Researcher: The target is a DUF3081 domain-containing protein from Alteromonadales: MKNQLDVSGLLAAFNKISQYGQRTESGYKLDGIEASSDFDGYTVYLSDGVSQLTVFFHNKYQLDTPDNAASERLLNKLTYIQTHEY

The starting antibody Fv, numbered sequentially along each chain, is: VH: QVQLVQSGAEVAKPGTSVKLSCKASGYTLPLSSSQWVKQRPGQGLEWIGTIKDWINKKGYAQKFQGKATLTADKSSKTVYMHLSSLASEDSAVYYCARWEYFDGELYIYWGQGTSVTVSS VL: DIVMTQSHLSMSTSLGDPVSITCKASQDVSDKLAWYQQKPGQSPRRLIYSNTERQIGVPDRFTGSGAGTDFTFTISSVQAEDLAVYYCQQSSRRQLTFGGGTKLEIK

Co-folded model of the target and the binder:
């Protein structure tokens, strides 16, 4: 099963984390993923503590990760959150 | 359609304080943030700070630490900026802006500005 | 503190001509660079964010380019309504700073 790295799906996951997650100092956390944002109004973050997605709108993002296995864990969890009903 | 309406012009004496407001009308989304920007007459723009309304988290420019305080009232869809210890350099127009995220798009709305005049 | 420098306080151009406005950061700001427009007597308007992304409703004659510390804002064909002051703004390190502004005058 291959993850799709489209921005609309990432933002849908961000919305679910903010809606159903628990508040943290920086944002909300759900199923091990923290959703947060910057003070500029156009940068959002999704992180599992090991890897981080920095999401810009219009299908632009940056993935910071130590290896392929770590990236797959983050992307698989985001796909789960995107599609799971809470 | 969101519109931002800022409070009216203020005339204040040095050493006093003022509280400015920025109210959103129309439908707004829960994931929103607001920034405040200062502009002195004939000068450029300065960022004062941003409040992430949805988690009530604030960031300020170092210059405005202790000068400006941002708060939000979700029920009235209003963001406030309190300016303390007013001095002549605080005479400016103050703008608020609001970001909202919807369906993969970023929307930004601006208030009309509030003039603050500090005079003896 | 990251200082944003716009080396030209004003520029004059003709309708239909291209124009480019430059902005230099004192430190690397990555892609966290925005461009604002302020027309006379109006509130600011953000045109470009994340260096190259246009806000919804912004015409494609407005583009941003550059990287790191050197950024350029370009209007490919200047229109009469583009008379304004243009500001860059960086947003790295949880601190936002504007450049000093560049006034565009149309002959």

Where do they meet?

Modeller: The site centres on the target's Asp38 to Thr43 loop, which offers two aspartates and the rings of Phe39 and Tyr42. The heavy chain also reaches target Phe14, Tyr28 and Phe57, and the light chain reaches target His58 and Lys60. All structures and binding changes here are predictions, not measurements.

Researcher: Each step builds on the reference, the best design so far. Can heavy-chain Ile55Lys be regarded as beneficial?

Modeller: No, it is predicted to be inconsequential, so the reference stays. In CDR-H2, isoleucine rests against target Gly27 and Tyr28, its backbone hydrogen-bonding to Arg23. Lysine loses these contacts and brings a like charge near that arginine. Heavy-chain Leu31 takes over target Ser18 and Tyr28 from heavy-chain Trp54, perhaps compensating.

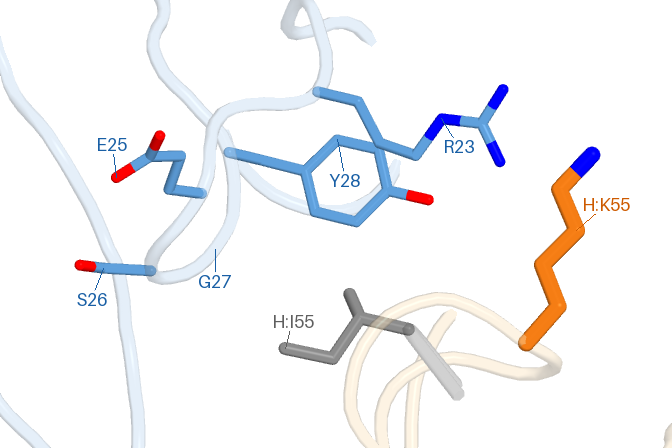
Heavy-chain Ile55Lys, old side chain gray and new orange, with target Arg23, Gly27 and Tyr28 in blue. These views use one predicted model apiece and draw its polar contacts as dashes; a bond that most other predictions lack is treated as absent in the text.

Researcher: How does light-chain Asp31Tyr + Lys32Ala affect the bound state?

Modeller: It is predicted to be greatly destabilised. Both CDR-L1 residues originally form salt bridges: Asp31 with target Lys60, and Lys32 with target Asp38 and Asp40. The variant cannot be placed reliably, so lost charge pairing is only a plausible explanation.

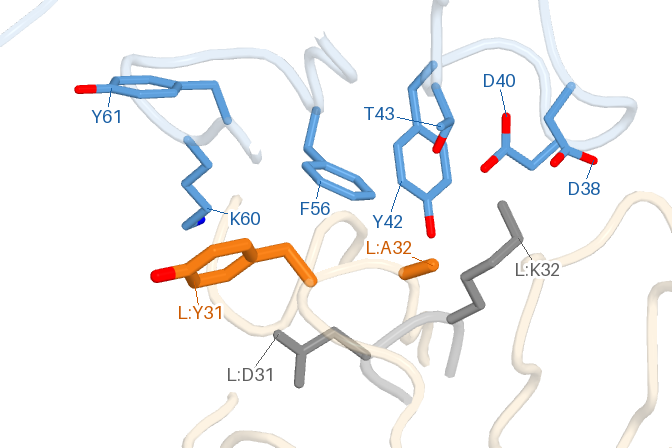
Light-chain Asp31Tyr + Lys32Ala with target Asp38, Asp40 and Lys60.

Researcher: Does heavy-chain Lys58Ala + light-chain Glu53Ser leave binding unchanged?

Modeller: No, predicted binding goes up, and this becomes the reference. Heavy-chain position 58 only grazes target Phe39 either way, while light-chain Ser53 gives up glutamate's hydrogen bond to target His58. Heavy-chain Lys57 gains a bond to the target's Glu25 backbone, but the contacts do not clearly explain the improvement.

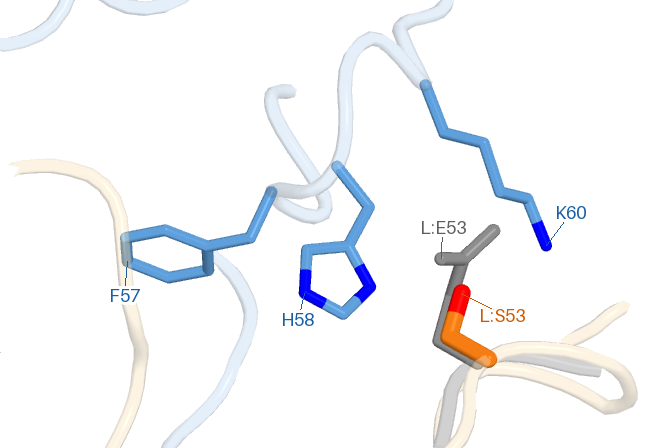
Light-chain Glu53Ser with target Phe57, His58 and Lys60.

Researcher: Where does heavy-chain Ile55Asp + heavy-chain Tyr101Phe + light-chain Ser91His stand?

Modeller: Far behind the reference in predicted binding, with no dependable bound structure. Light-chain Ser91 hydrogen-bonds to target Asp40 and Tyr42, where histidine may be too bulky. Heavy-chain Ile55 lies along target Ser26 to Tyr28, and heavy-chain Tyr101 against target Leu11 and Phe57, so any of the substitutions could contribute.

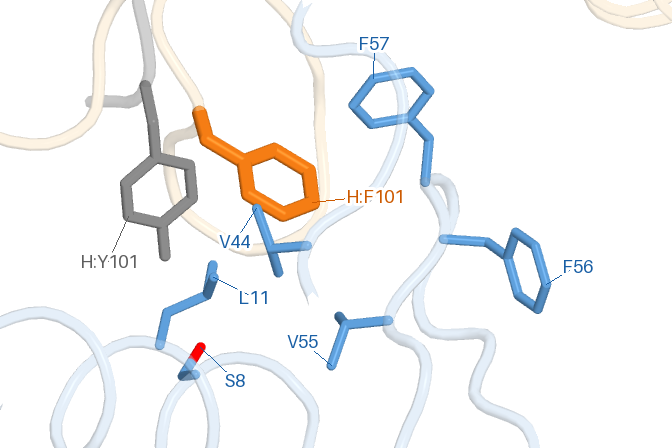
Heavy-chain Tyr101Phe with target Leu11, Val44 and Phe57.

Researcher: Does light-chain Arg94Lys + Leu96Asn hold the target more firmly?

Modeller: No, less firmly, as modelled. In CDR-L3, Lys94 keeps arginine's contact with target Phe39, but polar Asn96 loses leucine's contacts with Phe39 and Asp40. Heavy-chain Thr50 also lets go of Phe39, suggesting that this ring is less well enclosed.

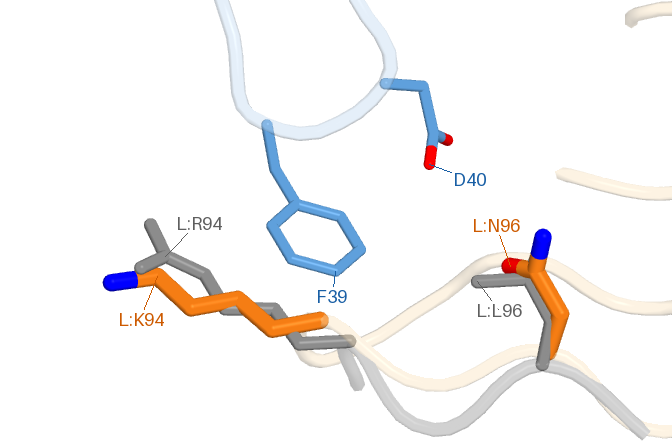
Light-chain Arg94Lys + Leu96Asn with target Phe39 and Asp40, the old binder overlaid on the new pose.

Researcher: Is heavy-chain Tyr101His + Leu106Gly beneficial for engaging the target?

Modeller: No, it is predicted to be strongly detrimental. In CDR-H3, position 101 moves from target Leu11 and Phe57 to Gly41 and Val44. Glycine gives up leucine's packing against target Tyr42 and scarcely reaches Phe57. Together they probably leave this hydrophobic surface poorly covered.

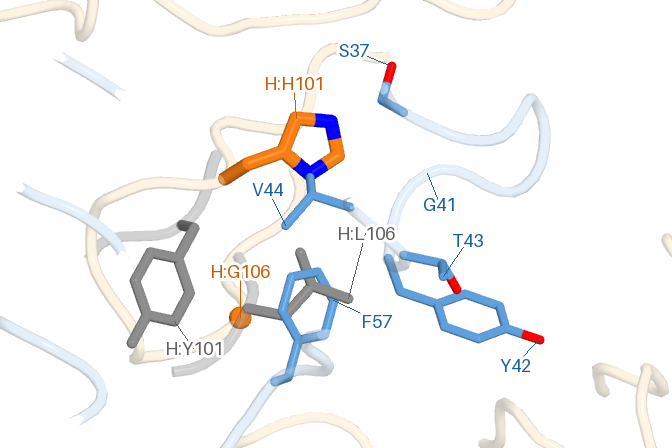
Heavy-chain Tyr101His + Leu106Gly with target Gly41, Tyr42, Val44 and Phe57, the old binder overlaid on the new pose.

Researcher: How would you characterise the impact of heavy-chain Lys52Ile + Ile55Val + Trp99Leu?

Modeller: The modelled bound state is destabilised. Ile52 still meets target Phe39 but cannot make lysine's hydrogen bond to the Ser37 backbone. Val55 keeps target Arg23 and Gly27 but loses Ser26 and Tyr28, and Leu99 keeps target Gly41 but loses Asp40. Each sheds contacts, so none can be singled out.

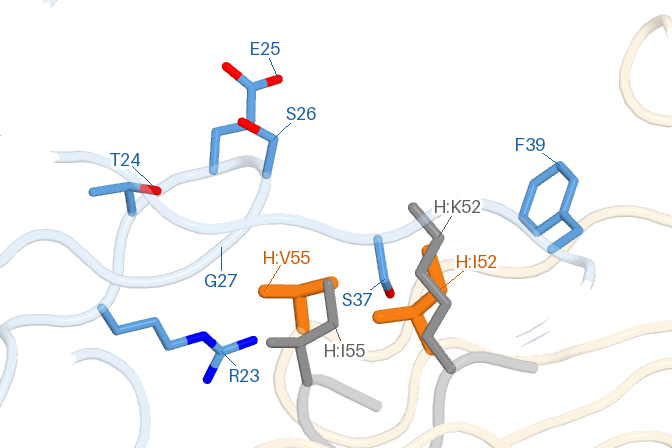
Heavy-chain Lys52Ile + Ile55Val with target Arg23, Gly27, Ser37 and Phe39.

Researcher: Is binding unchanged by heavy-chain Trp54Phe + light-chain Ser50Asn?

Modeller: No, computed binding goes down. Phenylalanine retains target Phe14 and Tyr28 but loses Ser18, Gly27, Ser36 and the hydrogen bond to Ser37, although its backbone now bonds to Tyr28. Asparagine stays against target Tyr42 without serine's bonds to Lys60. Either loss could matter.

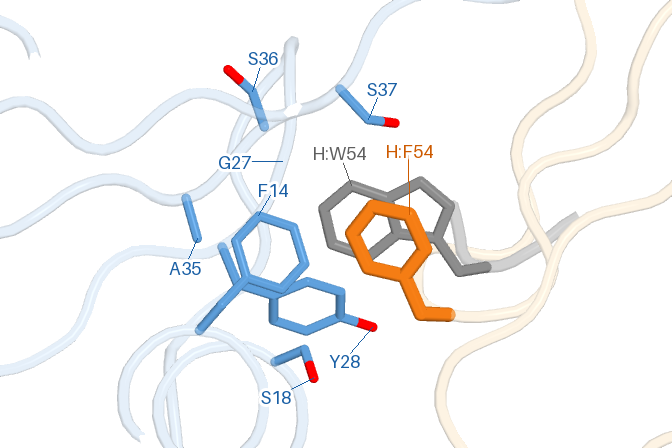
Heavy-chain Trp54Phe with target Phe14, Ser18, Tyr28 and Ser37.

Researcher: Where does light-chain Leu33Met + Ser50Leu + Thr52Trp rank?

Modeller: Behind the reference, by prediction. In CDR-L2, Ser50 and Thr52 both hydrogen-bond to target Lys60, and their replacements do not. Leu50 lies against target Tyr42 and Phe57, while light-chain Trp52 and Met33 find no lasting partner. Added bulk seems a poor exchange for those polar contacts.

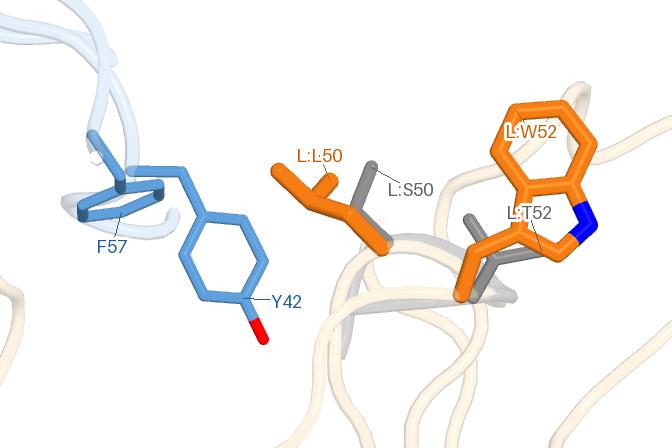
Light-chain Ser50Leu + Thr52Trp with target Tyr42 and Phe57, the old binder overlaid on the new pose.

Researcher: I'm curious whether light-chain Arg54Leu leaves the target bound more firmly.

Modeller: No, about as firmly in the prediction, and it is not kept. Arginine only brushes target His58, and leucine makes no steady contact, as fits a peripheral position. A salt bridge gained between light-chain Asp31 and target Lys60 brings no evident advantage.

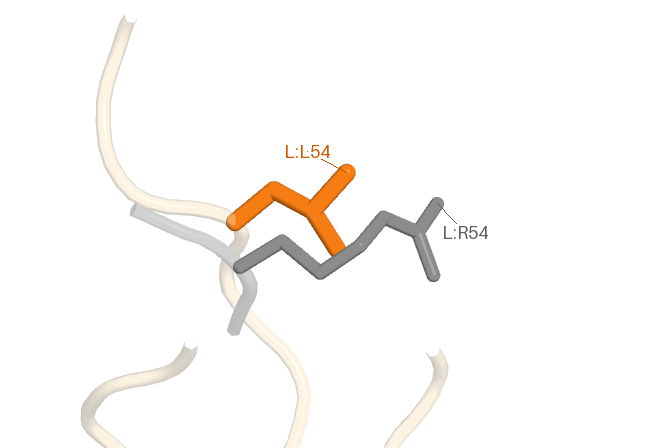
Light-chain Arg54Leu, with no target residue near enough to draw.

Researcher: Can heavy-chain Ile55Lys + heavy-chain Tyr101Ile + light-chain Lys32Arg be considered beneficial?

Modeller: Yes, it is predicted to be beneficial, and all three enter the reference. Heavy-chain Lys55 trades isoleucine's contacts for a salt bridge and hydrogen bond with target Glu25. Heavy-chain Ile101 adds target Phe14 to Leu11 and Phe57, an apparently good hydrophobic match. Light-chain Arg32 preserves the bridges to target Asp38 and Asp40 and the bond to Thr43, and also presses against Asp38. The pose shifts, bringing heavy-chain Leu29 and Pro30 onto the target. Ile55Lys alone is neutral in the first step, so the credit stays with the combination.

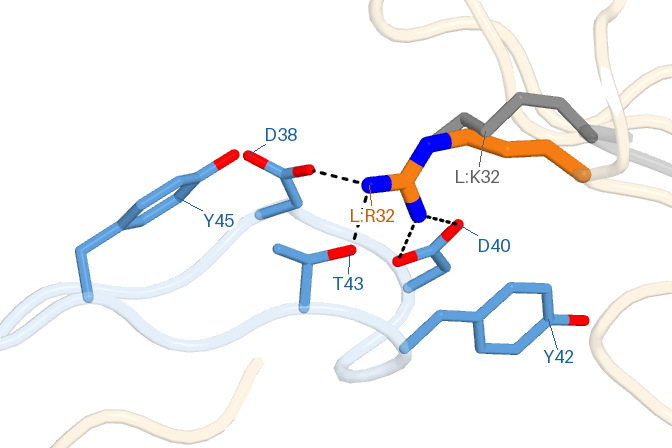
Light-chain Lys32Arg with target Asp38, Asp40 and Thr43, the old binder overlaid on the new pose.

Researcher: What does heavy-chain Trp54Tyr + heavy-chain Trp99Leu + light-chain Arg32Lys do to the bound state?

Modeller: It is severely destabilised, as computed. Heavy-chain Trp99 spans target Ser37, Asp40 and Gly41 and bonds to the Phe39 backbone, whereas leucine reaches only Gly41. Lysine keeps the salt bridges but loses target Thr43, and tyrosine loses a backbone bond to target Arg23. A looser grip on the central loop probably contributes.

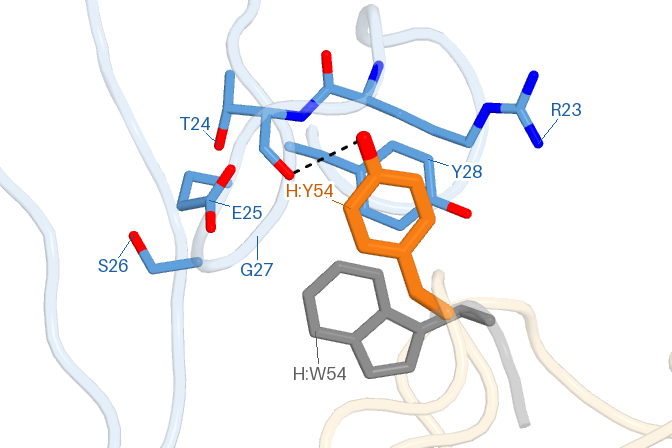
Heavy-chain Trp54Tyr with target Arg23, Gly27 and Tyr28.

Researcher: Does binding stay the same with heavy-chain Trp54Tyr + heavy-chain Lys55Arg + light-chain Arg94Trp?

Modeller: No, it is expected to fall. Heavy-chain Tyr54 preserves tryptophan's contacts here, but Arg55 touches target Glu25 without lysine's salt bridge or hydrogen bond, and light-chain Trp94 largely withdraws from target Phe39. Those losses may explain the decline.

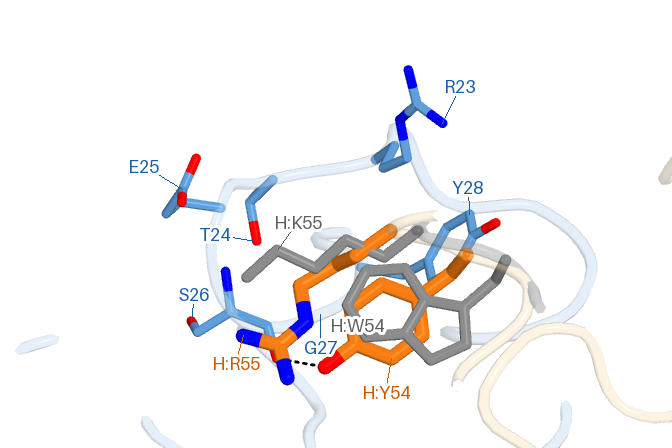
Heavy-chain Trp54Tyr + Lys55Arg with target Arg23, Glu25, Ser26 and Tyr28.

Researcher: Where does heavy-chain Ala58Lys stand against the reference?

Modeller: Ahead in predicted binding, so it becomes the reference. Alanine has no steady contact, and the restored lysine merely skims target Phe39, suggesting an indirect effect. Heavy-chain Leu29 and Leu31 gain contacts with target Ser18, and heavy-chain Lys52 bonds to target Ser37, while heavy-chain Trp54 releases target Arg23, Ser26 and Gly27.

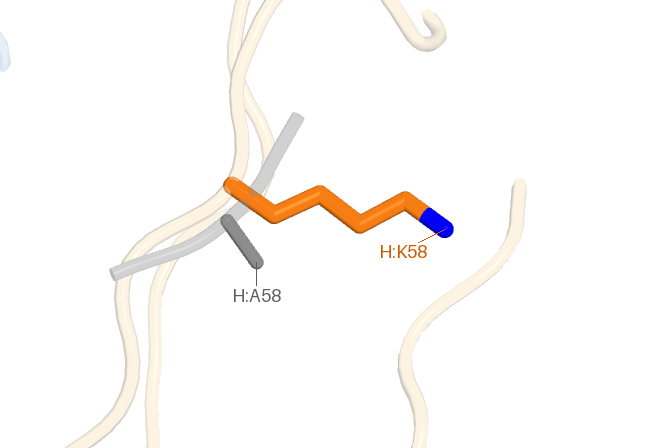
Heavy-chain Ala58Lys, with no target residue near enough to draw.

Researcher: Is the target held more firmly with heavy-chain Leu31Ser + Lys58Val + Trp99Ile?

Modeller: No, far less firmly, the prediction says. In CDR-H1, Leu31 nestles among target Phe14, Ser18, Gly27, Tyr28, Ala35 and Ser36; serine retains only Ser18 and Tyr28. Ile99 keeps just target Gly41, and Val58, like lysine, hardly meets target Phe39. Shrinking two broadly engaged side chains is the likely cost.

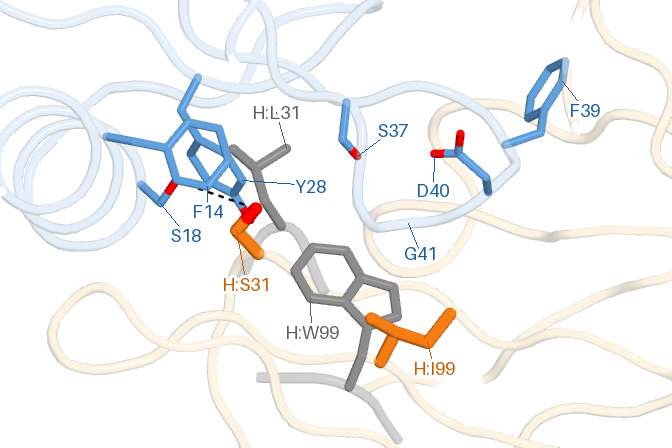
Heavy-chain Leu31Ser + Trp99Ile with target Phe14, Ser18, Tyr28, Phe39 and Gly41.

Researcher: Which design is best overall?

Modeller: The one carrying heavy-chain Ile55Lys + Tyr101Ile and light-chain Lys32Arg + Glu53Ser, with heavy-chain Lys58 restored. It is predicted to bind far better than the start, with a confidently modelled interface: VH: QVQLVQSGAEVAKPGTSVKLSCKASGYTLPLSSSQWVKQRPGQGLEWIGTIKDWKNKKGYAQKFQGKATLTADKSSKTVYMHLSSLASEDSAVYYCARWEIFDGELYIYWGQGTSVTVSS VL: DIVMTQSHLSMSTSLGDPVSITCKASQDVSDRLAWYQQKPGQSPRRLIYSNTSRQIGVPDRFTGSGAGTDFTFTISSVQAEDLAVYYCQQSSRRQLTFGGGTKLEIK

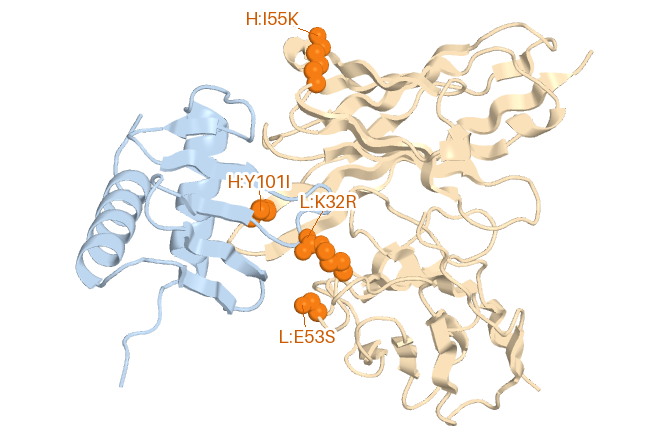
The final complex, target pale blue and binder pale orange, with side chains differing from the start as orange spheres.

Researcher: What does this target want from a binder?

Modeller: The predictions favour a positive side chain at light-chain 32, arginine in the best design, against target Asp38 and Asp40, with small, polar light-chain Ser91 also bonding to Asp40. Heavy-chain Trp99 lays a large ring along that loop, while heavy-chain Lys52 and light-chain Arg94 flank target Phe39. They also favour hydrophobic cover: heavy-chain Leu31 by target Phe14 and Tyr28, heavy-chain Ile101 by target Leu11, Phe14 and Phe57, and heavy-chain Leu106 by target Tyr42 and Phe57.

They disfavour removing the CDR-L1 charges, shrinking heavy-chain 31, 99 or 106, uncovering target Phe39, and enlarging light-chain 50, 52 or 91. Those warnings come from combined substitutions, so each position's share remains an inference.